The target was a SmpA / OmlA family protein from Flavobacteriaceae.

Target sequence: MKFRILTLILIILTSCINETKFDSEVWNKKGVDWQVTDFREKMVADLIKSDTLIGLNKIELFELIGKPGREFDNKLEYLVREKYEWNVDPEYIKYLWVDLDKNGIVTNCYLEKTR

Starting nanobody, numbered sequentially along the chain: QVQLVESGGGVVQPGRSLRLSCAASGSVSSILAVGWYRQAPGKQRELVASINFKLGLKNYADSVKGRFTISRDNSKNTMYLQMNSLKPEDTAVYYCYALLRRDKTEYATYAEEYWGQGTQVTVSS

A model of the two together, with the target as the first chain:
């Protein structure tokens, strides 16, 4: 009885700690379908909370997290996760946005979840 | 809030060295990145050197690579720019620059920029 309760607590605790530390090599793996793979989703909160991006220039940023999927003047968009259900509509899409100042230095980063 | 005070500028001959200092006071624990910018008369302000605090990554403008070195003394909340082999084209007002955390949540980090008042560096014979 106590062992089963402890096992359930461990399962709950492990599901609450989905977050992993940022790893540039894993973030930049090629040949990964980010629509079904959650590696970026697991580490993006650590990337944001650690203040790792603030103060990088574009070259340093691209070496660390790669080129963005879309770029609008001073805003860079990185696909983090695209999760689908059985129908054609996605359950959600998550993007990391990285803002640059007029000198090309990262000043903001934030996660956007659509739908 | 942070205040940045530059010092160490002056007039020097080509080939000589200067060391600039930038002392930070106030909310210094919120600083995420620091750097040096310069502005020559009639030119746009340009990045000279920077440090990202988390990674310790240093960046230099191509025009100063190998001649300038940025460093930081965390115990003194002071950043330095060692400028060796100075050239007339290095003549500019040099500004200390810092990015401070303005807002931070689990899903966002926003920074605000702060500037010093500048220190003149003049390289002439």
């Amino acid at each position: 009885m106590k062992f089963r309760i402890l096992t359930l607590i461990l399962i709950i605790l492990t599901s609450c700690i989905n977050e992993t530390k940022f790893d540039s090599e894993v973030w930049n793996k090629k040949g990964v379908d980010w629509q079904v793979t959650d590696f970026r989703e697991k580490m993006v909160a650590d990337l944001i909370k650690s203040d790792t991006l603030i103060g990088l220039n574009k070259i340093e940023l691209f070496e660390l997290i790669g080129k963005p999927g879309r770029e609008f003047d001073n805003k860079l968009e990185y696909l983090v996760r695209e999760k689908y259900e059985w129908n054609v509509d996605p359950e959600y899409i998550k993007y990391l946005w990285v803002d640059l100042d007029k000198n090309g230095i990262v000043t903001n980063c934030y996660l956007e979840k659509t739908r | 809030q942070v205040q940045l005070v530059e010092s160490g500028g002056g007039v020097v001959q080509p080939g000589r060295s200067l060391r600039l200092s930038c002392a930070a006071s106030g909310s210094v624990s919120s600083i995420l990145a620091v750097g040096w910018y310069r502005q020559a008369p009639g030119k746009q302000r340009e990045l000279v050197a920077s440090i990202n605090f988390k990674l310790g990554l240093k960046n230099y403008a191509d025009s100063v690579k190998g001649r300038f070195t940025i460093s930081r003394d965390n115990s003194k909340n002071t950043m330095y720019l060692q400028m060796n082999s100075l050239k007339p084209e290095d003549t500019a007002v040099y500004y200390c620059y810092a990015l401070l955390r303005r807002d931070k949540t689990e899903y966002a980090t926003y920074a605000e920029e702060y500037w010093g008042q500048g220190t003149q560096v003049t390289v002439s014979s």

All structures and outcomes here came from computational predictions, and none was checked by experiment.

## Candidate 1: L57N and L99F

The binder's L57, in CDR2, only grazed target L56 and E60, while L99, in CDR3, packed against target I54 and T107. With L57N and L99F, the candidate ranked lower than the starting design and was dropped. N57 hydrogen-bonded to target E60, and F99 added target G55 and I105 to leucine's partners. The added contacts did not explain the decline, and neither mutation could be singled out.

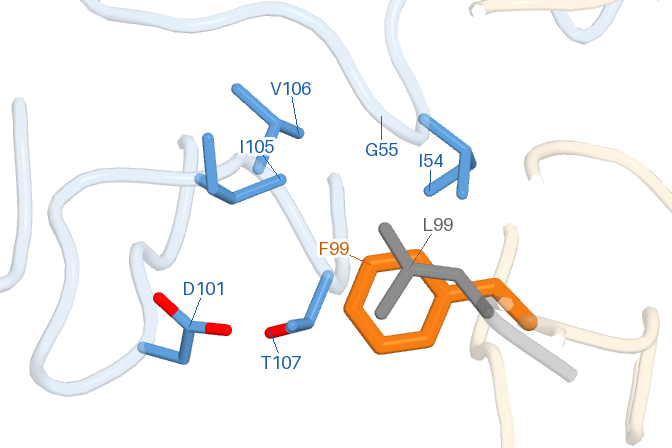
L99F near target I54, G55, I105 and T107, with the old side chain gray, the new one orange and target residues blue. Dashes in these pictures mark polar contacts in a single prediction; the discussion ignores those that don't recur across predictions.

## Candidate 2: L32H and Y110G

In CDR1, L32 rested on target D51 and I54. In CDR3, the binder's Y110 lay against N108 and Y110 of a target strand. Together, L32H and Y110G were predicted to be severely damaging. H32 kept its neighbors and hydrogen-bonded to the D51 backbone, but G110 hardly reached the target, and CDR2 lost contacts with target D51 and T52. Glycine may have cost both packing and strand rigidity, although the histidine could also have contributed.

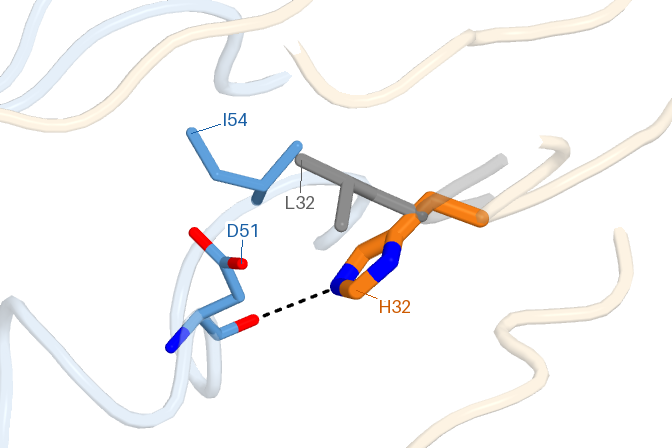
L32H beside target D51 and I54.

## Candidate 3: Y97V and Y107N

Both mutations lay in CDR3, where Y97 hydrogen-bonded to target D101, and Y107 packed on target L111 and paired with its backbone. The candidate carrying Y97V and Y107N scored above the start and became the best design so far. V97 had no lasting target contact, while N107 kept both the backbone bond and the packing. Neither ring appeared essential, but the contacts did not reveal why the pair helped.

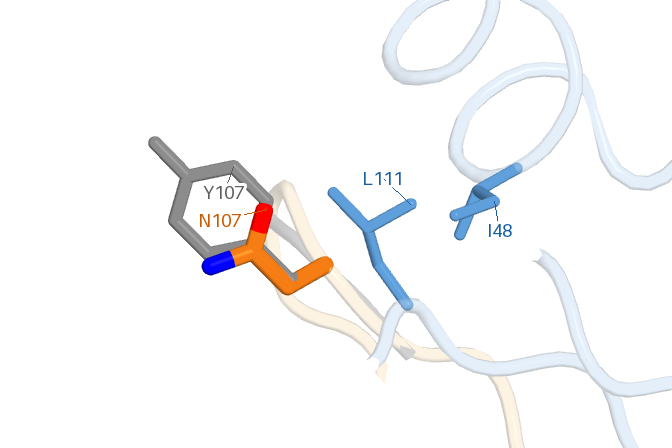
Y107N with target I48 and L111.

## Candidate 4: Y110F

Y110F removed the hydroxyl from the binder tyrosine that lay on target N108 and Y110. It was predicted to be tolerated, with no clear gain, and was not kept. F110 covered the same residues, suggesting that the hydroxyl contributed little.

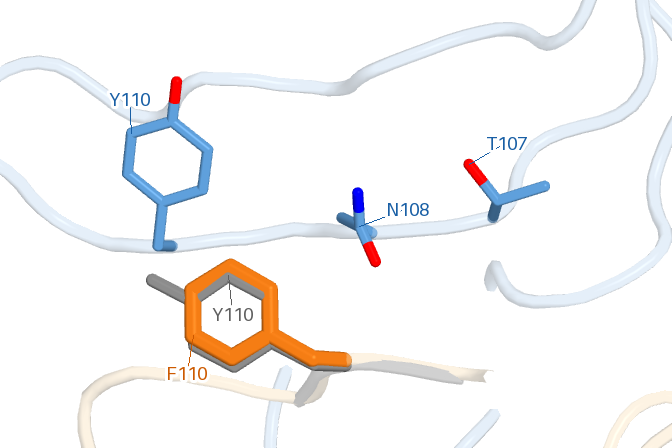
The binder's Y110F near target T107, N108 and Y110.

## Candidate 5: L55S and R101Y

The binder's L55, in CDR2, packed on target T52, and R101, in CDR3, formed a salt bridge with target D51. Combining L55S with R101Y was predicted to diminish binding sharply. S55 scarcely met the target, Y101 made no steady contact, and the binder's N52 and K54 lost their hold on T52. A new salt bridge from K54 to D51 evidently did not compensate. Losing both nonpolar packing and the arginine's charge probably loosened the grip on this target loop.

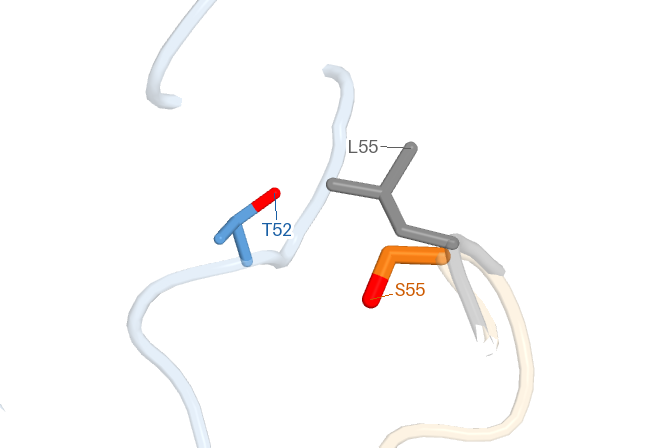
L55S near target T52, with the old binder laid onto the new pose.

## Candidate 6: N59Q and E106Y

N59, in CDR2, hydrogen-bonded to target N57. E106, in CDR3, packed on target K49 and sat near the like-charged target E19. With N59Q and E106Y, the candidate ranked below the best design so far. Q59 retained the bond to N57, while Y106 hydrogen-bonded to E19 and packed on it and target A45, leaving K49. Glutamate's place beside the positive lysine may have been worth its repulsion from E19, but the two mutations were not separated.

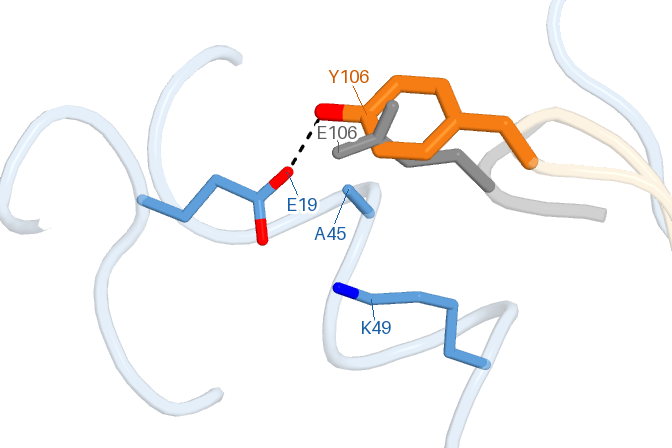
E106Y among target E19, A45 and K49.

## Candidate 7: L99F

This time L99F was made alone, replacing a binder leucine that touched target I54. The candidate was predicted to bind worse. F99 packed on target I105 and T107 instead, the binder's A111 picked up I54, and framework L47 lost contact with I105. The bulkier ring seemed to redistribute the packing without improving the fit.

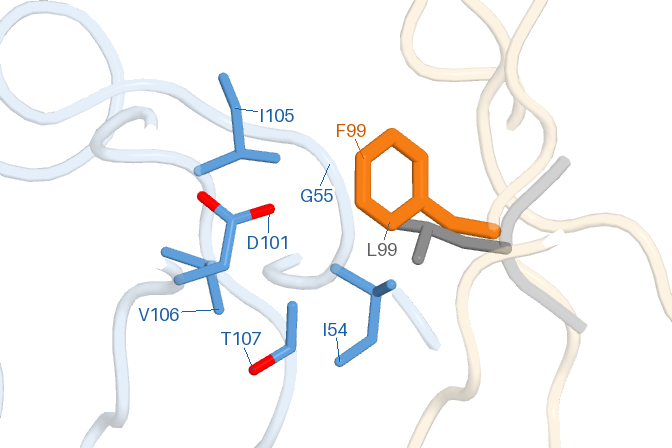
L99F among target I54, G55, I105 and T107.

## Candidate 8: L32N and L99Y

The binder's L32 and L99 both packed on target I54, and L32 also touched target D51. The pair L32N and L99Y scored far below the best design so far. No reliable binding pose emerged, so new contacts could not be assigned. Placing more polar groups on both positions may have deprived I54 of its hydrophobic cover.

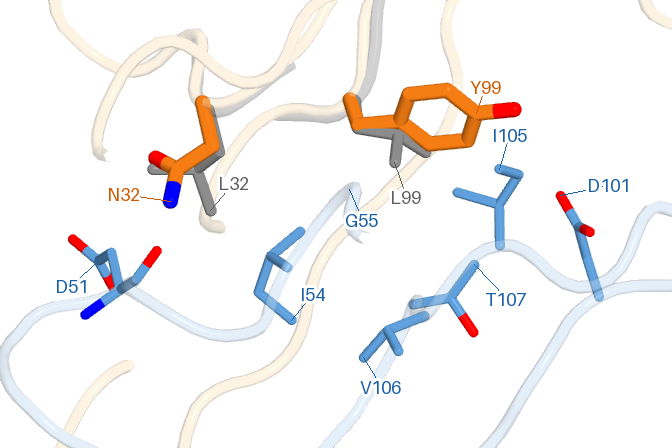
L99Y and L32N near target D51, I54, I105 and T107, with the variant laid onto the earlier design's pose.

## Candidate 9: Y110M

Y110M put a flexible, nonaromatic side chain in place of the binder ring lying on target N108 and Y110. The candidate ranked about level with the best design so far and was not adopted. M110 packed on the same residues. Like the phenylalanine result, this suggested that a sizable, largely nonpolar side chain was sufficient here.

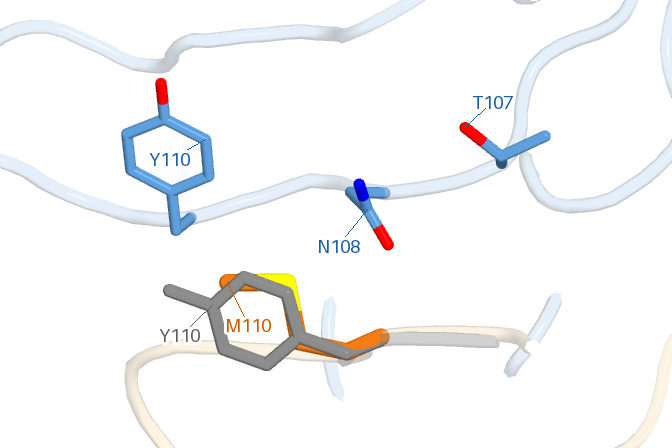
The binder's Y110M near target T107, N108 and Y110.

## Candidate 10: R101Y

R101Y, now on its own, replaced the binder arginine that paired with target D51. It was predicted to be damaging. Y101 found no stable partner, so the lost salt bridge was the likely cause. The decline was smaller than in candidate 5, implying that L55S had added to that loss.

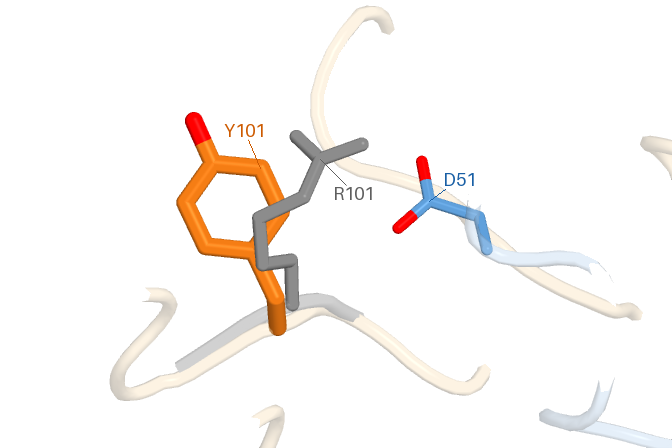
R101Y near target D51.

## Candidate 11: L55I and N107G

The binder's L55 lay on target T52, while N107 met target L111 through both packing and a backbone hydrogen bond. With L55I and N107G, the candidate was predicted to bind much worse. I55 still touched T52, but the binder's neighboring K54 no longer did. G107 kept the backbone bond and lost the packing. Either isoleucine's branching disturbing CDR2 or glycine's flexibility loosening CDR3 could have been responsible.

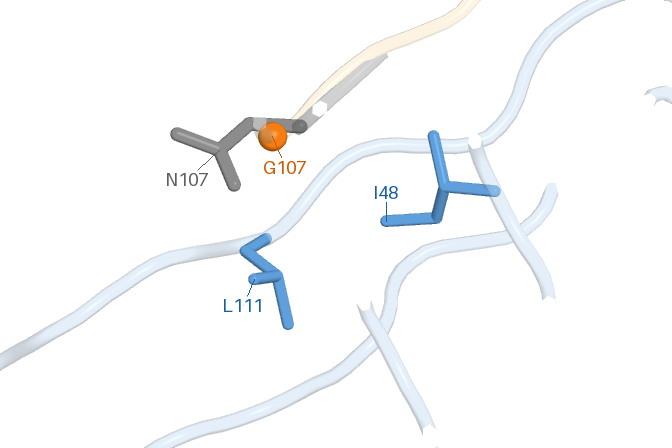
N107G with target I48 and L111.

## Candidate 12: S50I

S50I enlarged a CDR2 serine that had no consistent contact with the target. Predicted binding stayed about the same, and the mutation was left out. I50 reached target I105, so there appeared to be room for a hydrophobic side chain but little to gain from it.

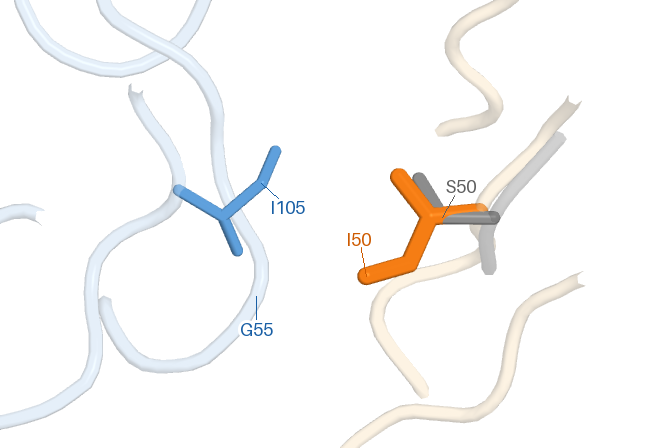
The binder's S50I near target G55 and I105.

## Candidate 13: L55F and E106T

L55F replaced the binder leucine on target T52, and E106T replaced the glutamate lying on target K49 near E19. The candidate ranked far lower than the best design so far. F55 stayed on T52, whereas T106 only brushed the target helix at A45, I48 and K49. The binder's N52, K54 and L99 also lost contacts with target T52, D51 and I54, respectively. A bulky ring unsettling CDR2, reduced contact with K49, or both might explain the drop.

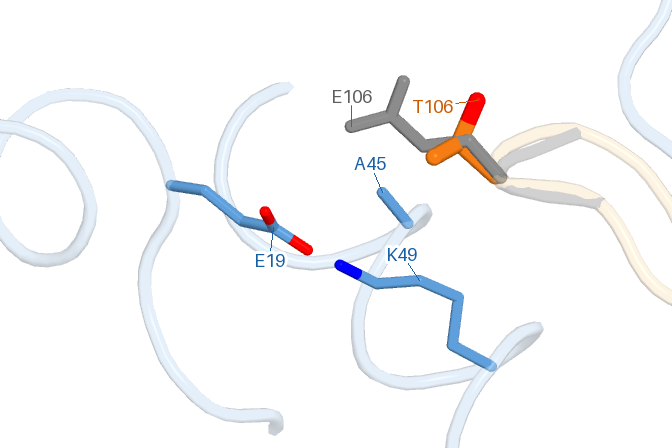
E106T near target E19, A45 and K49.

## Candidate 14: N52Q

The binder's N52, in CDR2, hydrogen-bonded to the backbone of target T52 and I54 and packed on target L56. N52Q was predicted to boost binding and was carried into the best design so far. Q52 kept those interactions, adding a bond to the target's D51 backbone and packing on G55. The extra methylene probably let the amide reach more of the loop's exposed backbone.

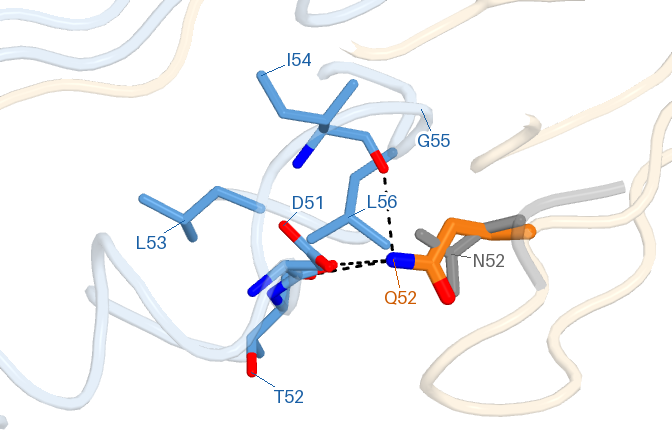
N52Q along the target loop from D51 to L56.

## Candidate 15: A33H

A33, in CDR1, made only glancing contact with target G55. With A33H, the candidate scored about the same as the best design so far, which was retained. H33 packed on target G55 and I105, and the binder's L99 reached target T107. Framework R45, however, came near the like-charged target K102, possibly offsetting the extra packing.

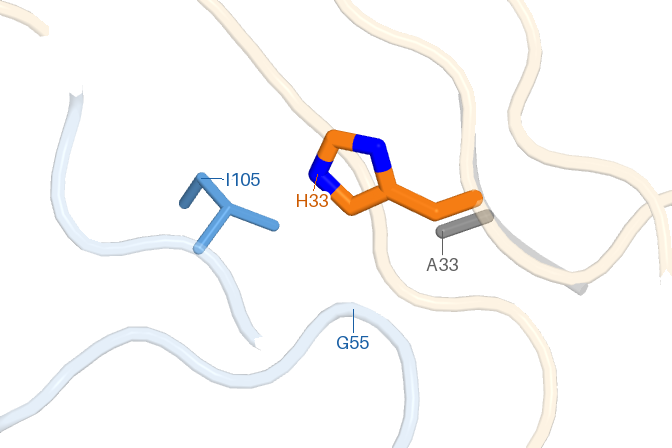
A33H beside target G55 and I105.

## Candidate 16: K104Q

In CDR3, K104 packed on target K49, hydrogen-bonded to its backbone and formed a salt bridge with target D51. K104Q was predicted to be advantageous and joined the best design so far. Q104 preserved the K49 contacts and exchanged the salt bridge for a hydrogen bond to D51. With the binder's R101 already pairing with that aspartate, a neutral amide may have fitted better between the positive R101 and K49.

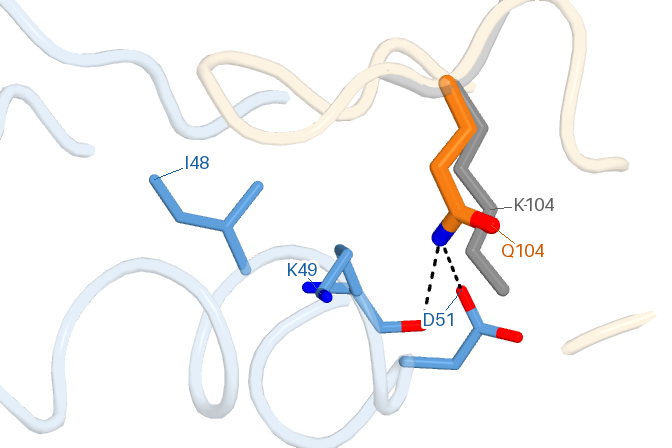
K104Q with target I48, K49 and D51.

## Candidate 17: L99F

L99F was made again, now alongside Q52 and Q104, at the binder leucine touching target I54. It was predicted to be tolerated but brought no clear benefit and was not kept. F99 again moved to target I105 and T107, and the binder's N59 lost a hydrogen bond to target E60. The ring still seemed only to trade contacts, and these did not explain why it cost less than before.

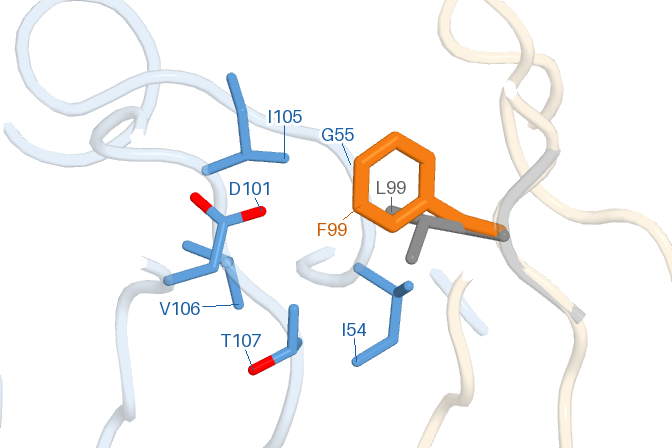
L99F near target I54, G55, I105 and T107.

## Final design and target preferences

The best design overall was candidate 16, carrying N52Q, Y97V, K104Q and Y107N. It ranked far higher than the start, and its interface was predicted with confidence.

Final sequence: QVQLVESGGGVVQPGRSLRLSCAASGSVSSILAVGWYRQAPGKQRELVASIQFKLGLKNYADSVKGRFTISRDNSKNTMYLQMNSLKPEDTAVYYCVALLRRDQTENATYAEEYWGQGTQVTVSS

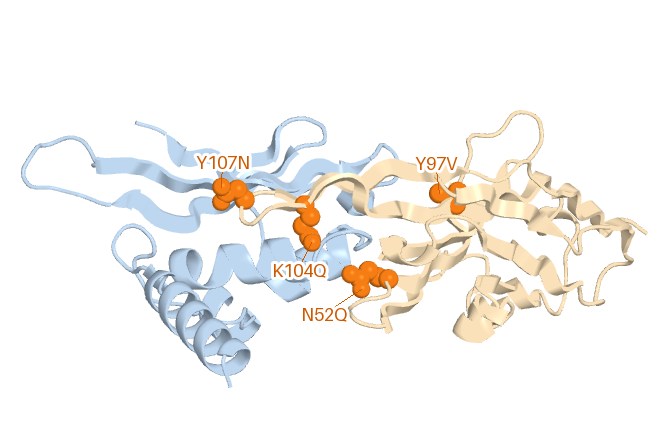
The final complex, with the target pale blue, the binder pale orange and side chains that differ from the start as orange spheres.

The predictions favored a close grip on the target's D51–L56 loop. On the binder, this meant glutamine at 52 to reach the loop's backbone, positive arginine at 101 to pair with D51, and neutral glutamine at 104 to link D51 with K49. Leucines at 32 and 99 covered target I54, and leucine at 55 lay on target T52.

The other anchor was backbone pairing of binder residues 107, 109 and 111 with target L111, C109 and T107. Asparagine served at binder position 107, while tyrosine, phenylalanine and methionine did about equally well at 110.

The predictions argued against replacing R101 with tyrosine or putting an aromatic ring at 99, and extra packing on target I105 earned no clear gain. They also favored keeping the binder's L32, L55 and E106 and avoiding glycine at 107 and 110, although those changes were tried only in pairs, leaving their individual costs uncertain.